Nanobody binding to an avian galectin

The surface that the nanobody covered on its target, a galectin from birds (Neognathae), was made up mainly of strands near the two ends of the galectin chain and an adjoining loop. It offered exposed backbone and a mix of hydrophobic and charged side chains. All structures and binding effects described here were computed, and none was measured.

Target sequence: MALRFEALYPEGICPGWSIVVKGETSSSSSMFEINLLCDPGDQIALHFNPRFSSSRIICNSFLDSQWGKEEVNTTFPFEAKEPFQVEIYSDQDYFHIFINENKVLQYKHRQKNLSSITKLQILNDIDISSVEITKRGLY

Starting nanobody (VHH): QLQLVESGGGLVQAGGSLRLSCTASGSIYDAGWFRQGPGKEREFVAVISYDGSYTYYVDSVKGRFTISRDNAKNTLYLQMNSLKSEDTAVYYCAAGHWSSNKLRYYWGKGTRVTVSS

Co-folded model of the target and the binder:
Amino acid sequence: MALRFEALYPEGICPGWSIVVKGETSSSSSMFEINLLCDPGDQIALHFNPRFSSSRIICNSFLDSQWGKEEVNTTFPFEAKEPFQVEIYSDQDYFHIFINENKVLQYKHRQKNLSSITKLQILNDIDISSVEITKRGLY
Amino acid sequence: QLQLVESGGGLVQAGGSLRLSCTASGSIYDAGWFRQGPGKEREFVAVISYDGSYTYYVDSVKGRFTISRDNAKNTLYLQMNSLKSEDTAVYYCAAGHWSSNKLRYYWGKGTRVTVSS
Repeated sequence: MALRFEALYPEGICPGWSIVVKGETSSSSSMFEINLLCDPGDQIALHFNPRFSSSRIICNSFLDSQWGKEEVNTTFPFEAKEPFQVEIYSDQDYFHIFINENKVLQYKHRQKNLSSITKLQILNDIDISSVEITKRGLY
Repeated sequence: QLQLVESGGGLVQAGGSLRLSCTASGSIYDAGWFRQGPGKEREFVAVISYDGSYTYYVDSVKGRFTISRDNAKNTLYLQMNSLKSEDTAVYYCAAGHWSSNKLRYYWGKGTRVTVSS
């Protein structure tokens, strides 16, 4: 586990914010994580985990000291050594995840206290070229 | 565009101390330090929130390194104590900068720290 990027937003980044991460990976056995964490205790509201070895995207949450049920998406629009863009936009009901500008999945909020989501972490096998966050609003 | 310029790197004996500085060309939101050791990928070291109320450190530096900021000077600091050979790396600062409704992150060019036994 290698932490590549961390950012803190004490005022919260959900709902109504868009997070755009651009990067690439070097191996067909790579995996990386984009995690949105919440107060207290570094709980995970969204664990977004592309796994190149199985060509699957795993999403989950870590709440009350335990992982929930994995949500598996088999649409996998990543290629090793190819640059990509991941956008995570939250509204009041879902995280909406776009890869290379195409909607790939949505993840219903399990953490209901959205204002407590205050930290972004990016881990493991990703070479990050940019991180940009936009206040888009709830429309 | 935000420009970030690190300074304070150099050669130091194990057990010694260094203080790194990072001066930004404008206001910075949250900010942090990263490092890249020989033959390694860039890794996270420490982060500080915009008002200094929250900090977080990678475990390998907890208790030895202290991140701080002076917002009046647009400057970020890293106080490194009890240095070890594994702390040898190029140290980079990174900072978020608001422009209208967008928060974009920028990296500096780095400053080299060498810890000798």

Numbering ran sequentially along each chain and followed no antibody scheme. In the starting model, binder Asn101, Leu103 and Tyr105 paired backbone to backbone with target Lys135, Ile133 and Val131. Binder Phe34, Tyr105 and Trp107 gathered around target Phe5, while binder Tyr29 and Asp30 met target Tyr9 and Leu8. Each mutant carried script-chosen replacements in the template, meaning the best nanobody so far, initially the starting one.

Asp30 to His with Tyr50 to Ser came out far behind in the prediction. Binder Asp30 had hydrogen-bonded to the backbone of target Leu8, whereas histidine lay against target Ala7 and Tyr9. The short serine gave up the tyrosine's contact with target Pro10. Either loss could have been responsible.

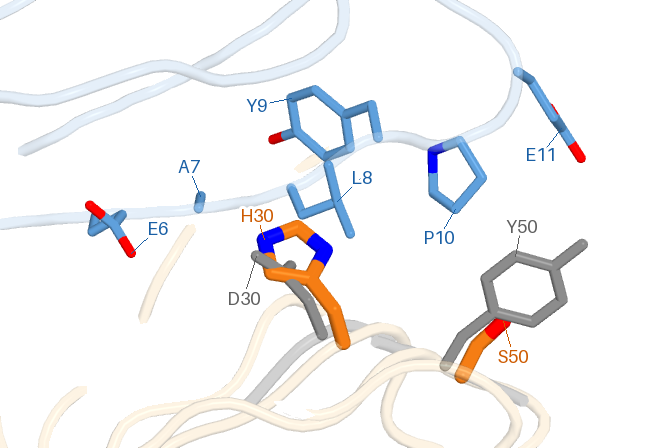
Asp30 to His and Tyr50 to Ser beside target Ala7 through Pro10, with old side chains in gray, new ones in orange and target residues in blue. Dashes in these pictures mark polar contacts in a single prediction; only those that persist from model to model count as bonds in the text.

Tyr54 to Leu, Asn101 to Tyr and Arg104 to Tyr together gave a large predicted loss. The original side chains had supplied, respectively, packing against target Leu8, a hydrogen bond to the backbone of target Lys135 and a salt bridge with target Glu132. The mutant could not be placed reliably, so its contacts were unknown.

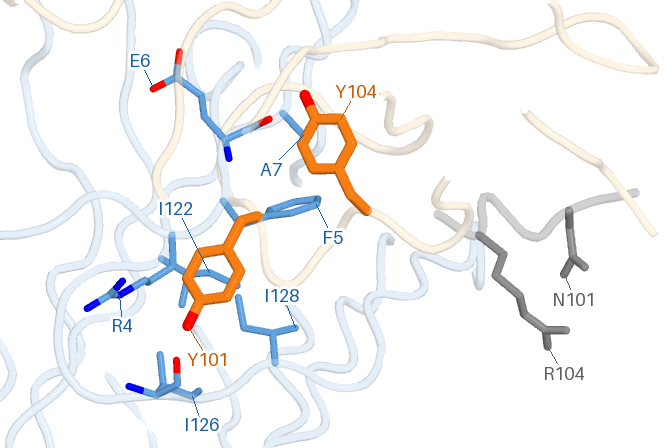
Asn101 to Tyr and Arg104 to Tyr, with the mutant laid onto the template's pose, shown with target Arg4 through Ala7 and Ile128.

Tyr29 to Trp with Tyr105 to Leu was predicted to bind more weakly. Tryptophan stayed against target Tyr9 and added a hydrogen bond to the Leu8 backbone. Leucine held on to target Phe5 and Val131 but no longer reached Ala7 or Ile133, and binder Phe34 and Trp107 also came away from target Phe5. Loosening of this aromatic cluster was a plausible cause.

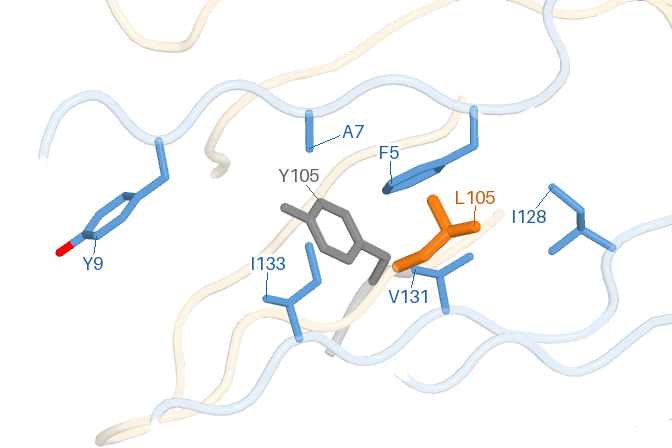
Tyr105 to Leu among target Phe5, Ala7, Val131 and Ile133.

Tyr105 to Met, alone, was predicted to impair binding severely. The tyrosine had rested against target Phe5, Ala7, Val131 and Ile133, and with methionine no dependable binding arrangement emerged. This suggested that a flexible hydrophobic chain was a poor substitute for a broad, rigid ring on this patch.

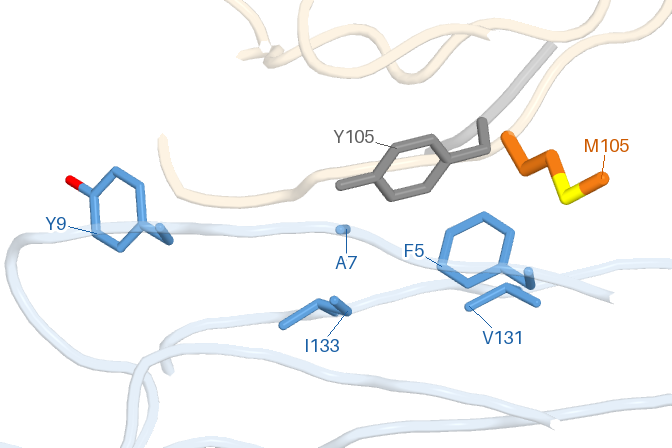
Tyr105 to Met with target Phe5, Ala7, Tyr9, Val131 and Ile133.

The mutant combining Tyr54 to Gly, Tyr56 to Phe and Tyr105 to Phe fell far behind in the prediction. Glycine only grazed target Leu8, while binder Phe56 settled against target Glu6. Binder Phe105 kept the tyrosine's hydrophobic partners but lost the backbone hydrogen bond with target Val131. Keeping that ring was not enough in this combination, though the effect of removing its hydroxyl was not isolated.

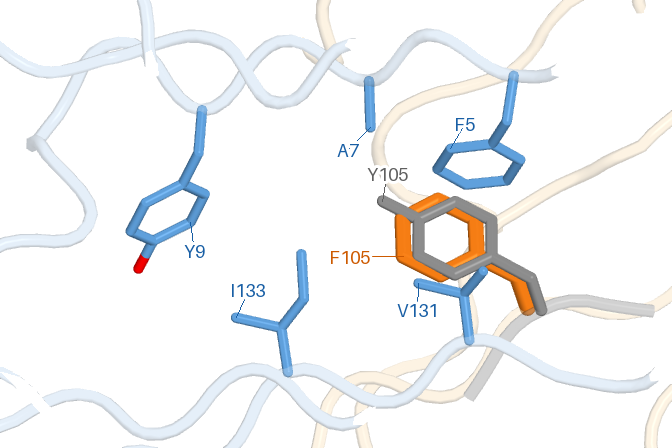
Tyr105 to Phe beside target Phe5, Ala7, Val131 and Ile133.

Asn101 to Asp with Lys102 to Thr was predicted to bind more tightly and became the template. Aspartate preserved the backbone pairing with target Lys135, though not the asparagine's additional hydrogen bond. Threonine traded the lysine's salt bridge to target Glu132 for packing, and hydrogen-bonded to target Thr134. Its preference for extended backbone may have suited this strand-like segment, but neither replacement was tested alone.

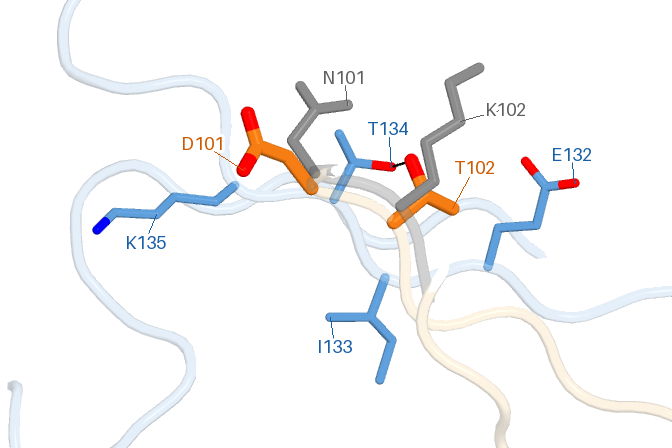
Asn101 to Asp and Lys102 to Thr along target Glu132 through Lys135.

Tyr54 to Trp produced a large predicted loss. In this template the tyrosine had no persistent contact, and tryptophan reached target Leu8. However, binder Asp30 lost its hydrogen bond to the backbone of that leucine, and binder Phe34 and Tyr105 parted from target Arg4 and Ala7, respectively. The larger ring seemed to gain its contact at the expense of the fit elsewhere.

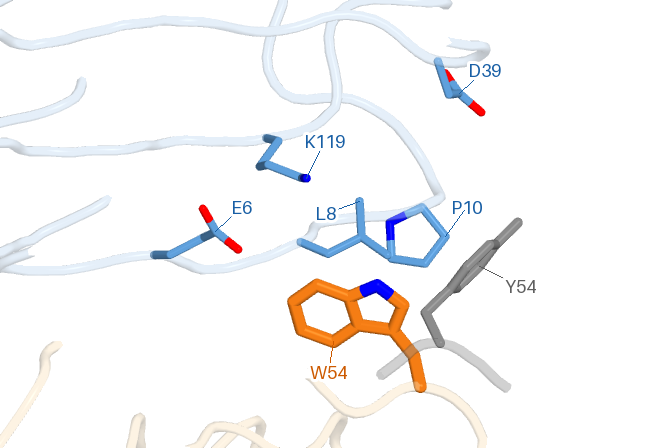
Tyr54 to Trp near target Leu8, Pro10 and Lys119.

Leu103 to Trp was predicted to bind far more weakly. Leucine had paired with target Ile133 through its backbone, and the mutant had no trustworthy position on the target. A bulky indole may have been hard to accommodate where the two backbones came together.

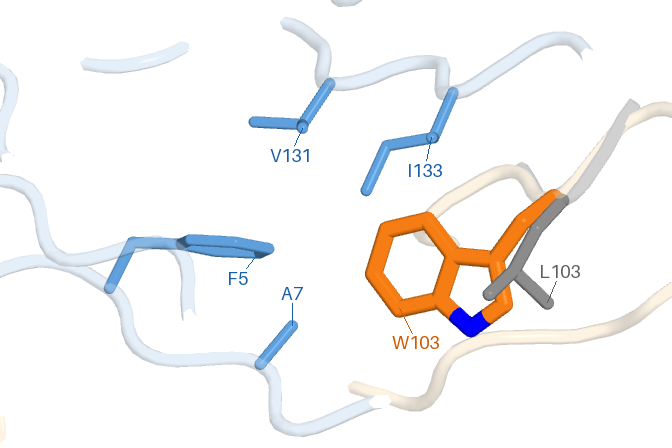
Leu103 to Trp with target Phe5, Ala7, Val131 and Ile133.

Asp30 to Phe with Trp98 to Tyr came out far behind in the prediction. The nanobody shifted, and binder Phe30 lay along target Leu3 through Glu6, without the aspartate's bond to Leu8. Binder Tyr98 bonded to that backbone instead but lacked the tryptophan's contact with target Trp17. Binder Phe34 left target Arg4 and Phe5, and binder Glu41 lost its salt bridge to that arginine. The new contacts apparently did not compensate.

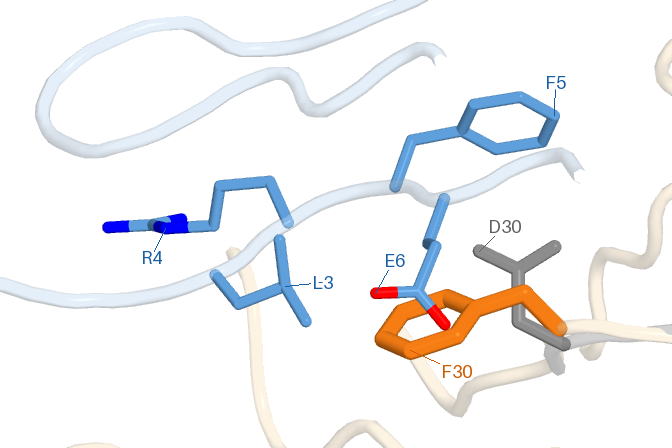
Asp30 to Phe beside target Leu3 through Glu6, with the template laid onto the mutant's pose.

For Thr102 to Arg with Leu103 to Gln, the predicted loss was large. The template residues had held target Glu132, Ile133 and Thr134, whereas the mutant's placement was too uncertain to assign contacts. Long polar side chains may have supported the strand pairing less well.

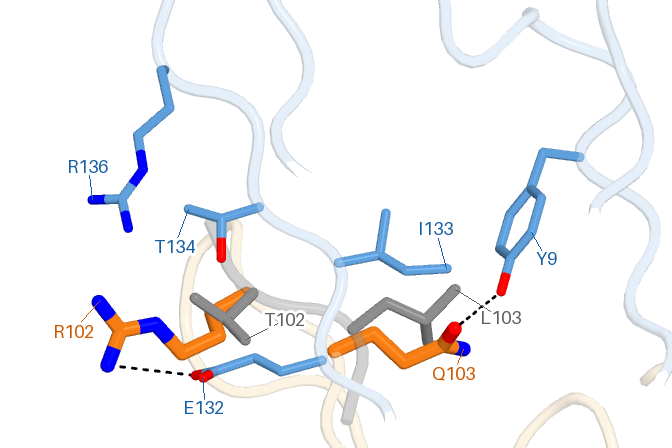
Thr102 to Arg and Leu103 to Gln near target Tyr9 and Glu132 through Thr134.

Tyr29 to Pro was predicted to impair binding greatly. The tyrosine had leaned on target Tyr9, and the mutant yielded no reliable complex. Proline both removes the aromatic surface and restricts the backbone, so it may also have distorted the loop carrying binder Asp30.

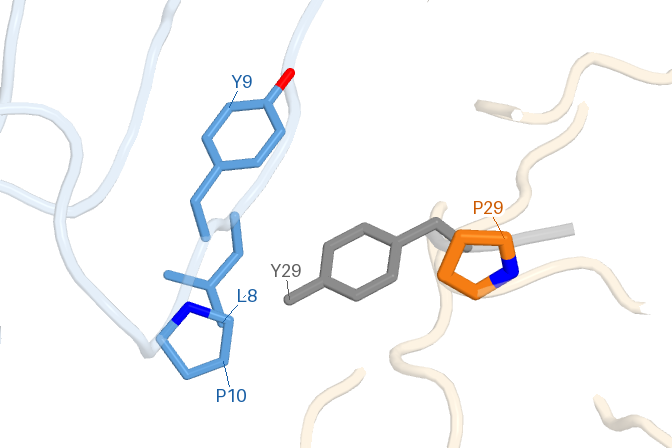
Tyr29 to Pro beside target Leu8, Tyr9 and Pro10.

Tyr29 to Trp, by itself, left predicted binding about the same and was not kept. Tryptophan lay against target Tyr9 as tyrosine had, so either ring seemed adequate. Although the template had since changed, this pointed to Tyr105 to Leu as the likelier cause of the loss when those two were combined.

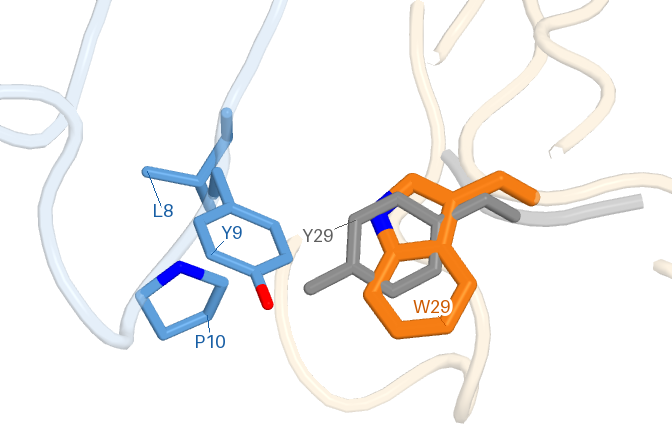
Tyr29 to Trp beside target Leu8, Tyr9 and Pro10.

Tyr50 to Arg, Ser99 to Arg and Ser100 to Gly together came out ahead in the prediction, and all three entered the template. None of these positions touched the target consistently before or after, so their contacts did not explain the gain.

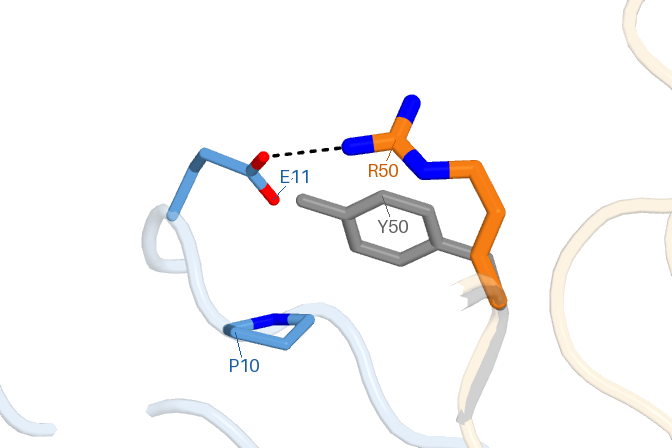
Tyr50 to Arg shown with target Pro10 and Glu11.

Tyr29 to Val with Tyr105 to Met was predicted to bind much more weakly. Valine lost both the packing against target Tyr9 and a hydrogen bond that the tyrosine made to target Glu11 in this template. Methionine kept target Phe5 and Val131 and reached Ile128, but gave up Ala7 and Ile133. As with leucine there, binder Phe34 and Trp107 drew away from target Phe5, suggesting that the ring helped organize its neighbours.

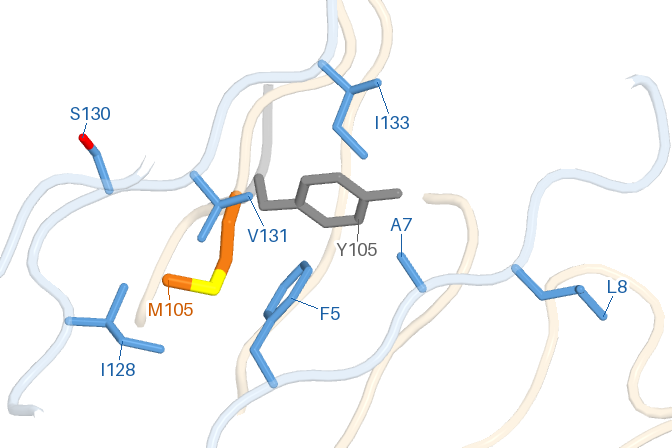
Tyr105 to Met among target Phe5, Ala7, Ile128, Val131 and Ile133.

Arg50 to Tyr, Tyr54 to Arg and Thr102 to Lys came out roughly level in the prediction, and the template stayed. Binder Tyr50 engaged target Pro10 and Glu11. Binder Arg54 exchanged contacts with target Leu8 and Lys119 for a salt bridge to Asp39 and a hydrogen bond to Thr118. Binder Lys102 kept target Thr134 but not Glu132, while binder Trp98 and Tyr105 lost target Tyr9 and Ile133, respectively. Gains and losses may have cancelled.

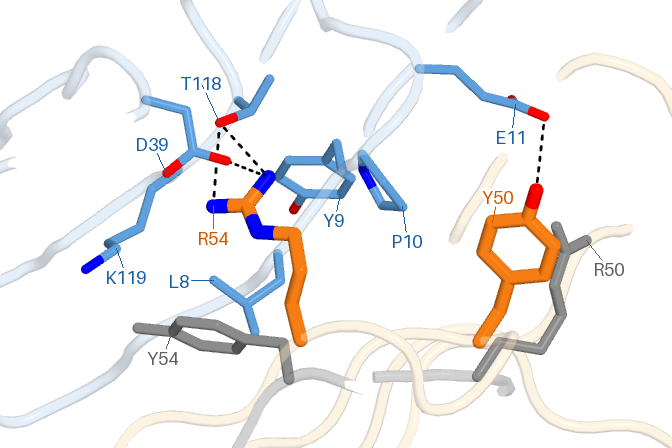
Tyr54 to Arg and Arg50 to Tyr with target Pro10, Glu11, Asp39, Thr118 and Lys119.

Tyr54 to Ile was predicted to improve binding and was carried forward. The tyrosine had contacted target Leu8 and hydrogen-bonded to target Lys119, whereas isoleucine sat against target Pro10. Binder Val47 and Tyr56 now reached target Leu8, and Tyr56 also met target Lys119. The compact, branched side chain probably suited the nonpolar proline ring while letting its neighbours close in.

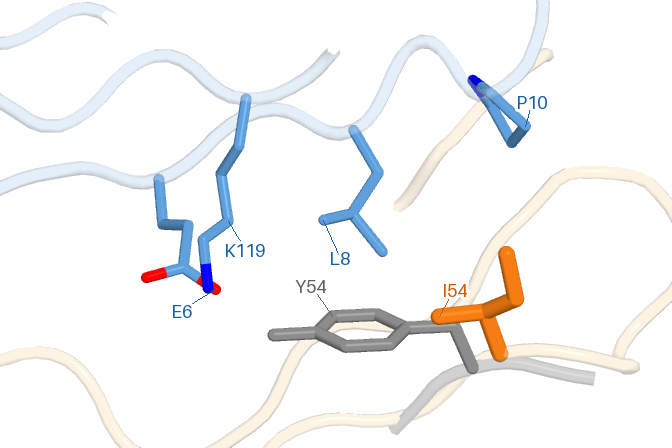
Tyr54 to Ile near target Glu6, Leu8, Pro10 and Lys119.

Ser49 to Met, Asp101 to Tyr and Leu103 to Lys brought a large predicted loss. Methionine made fuller contact with target Leu8 and Pro10, and the backbone pairing with target Ile133 and Lys135 survived. But binder positions 29 and 103 both lost target Tyr9, and binder Asp30 let go of target Leu8. Crowding by methionine or the loss of the leucine's nonpolar contact could have unsettled this region.

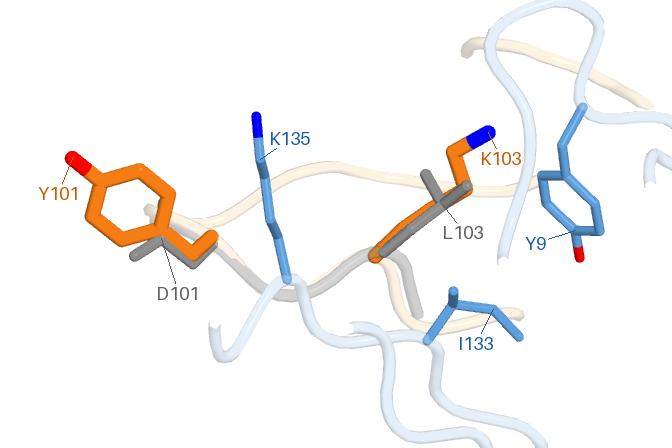
Leu103 to Lys and Asp101 to Tyr beside target Tyr9, Ile133 and Lys135.

With Tyr56 to Leu, Arg104 to Ser and Tyr105 to Gln, binding was predicted to be far weaker. Leucine lost target Leu8 and only brushed Glu6 and Lys119. Serine offered target Glu132 a hydrogen bond in place of a salt bridge, and glutamine kept target Phe5 and Val131 but not Ala7 or Ile133. Each replacement gave something up, so none could be singled out.

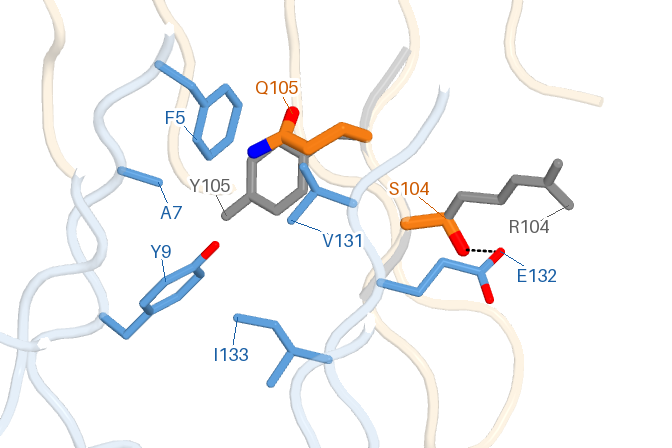
Tyr105 to Gln and Arg104 to Ser with target Phe5, Ala7 and Val131 through Ile133.

The best design overall carried Tyr50 to Arg, Tyr54 to Ile, Ser99 to Arg, Ser100 to Gly, Asn101 to Asp and Lys102 to Thr. It came out far ahead of the starting nanobody in the prediction, with a confidently modelled interface.

Final nanobody: QLQLVESGGGLVQAGGSLRLSCTASGSIYDAGWFRQGPGKEREFVAVISRDGSITYYVDSVKGRFTISRDNAKNTLYLQMNSLKSEDTAVYYCAAGHWRGDTLRYYWGKGTRVTVSS

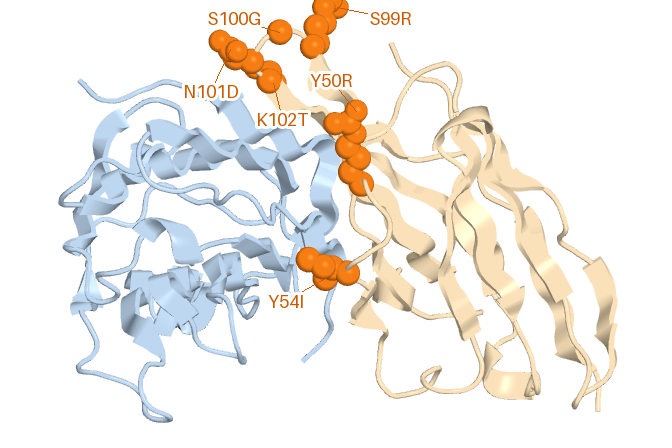
The whole final complex, with the target in pale blue, the binder in pale orange and side chains that differ from the start as orange spheres.

Against this galectin, the predictions favored a binder that paired its backbone at positions 101, 103 and 105 with target Lys135, Ile133 and Val131. The clearest side-chain preference was tyrosine at 105, covering target Phe5, Ala7, Val131 and Ile133, with binder Phe34 and Trp107 joining it around the phenylalanine. The favored segment also held Asp101, Thr102, a moderately sized nonpolar Leu103, and Arg104 opposite the negative charge of target Glu132, though most of that evidence came from combined replacements. Binder Arg42 and Phe44 held target Arg4 and Leu3 but were never varied.

Around target Leu8, Tyr9 and Pro10, the predictions favored an aromatic ring at binder position 29, a small hydrogen-bonding aspartate at 30, and compact, hydrophobic isoleucine at 54 beside Tyr56. They argued against proline at 29, tryptophan at 54 or 103, nonaromatic residues at 105, and new contacts that came at the cost of the cluster around target Phe5 or the bond from binder Asp30 to target Leu8.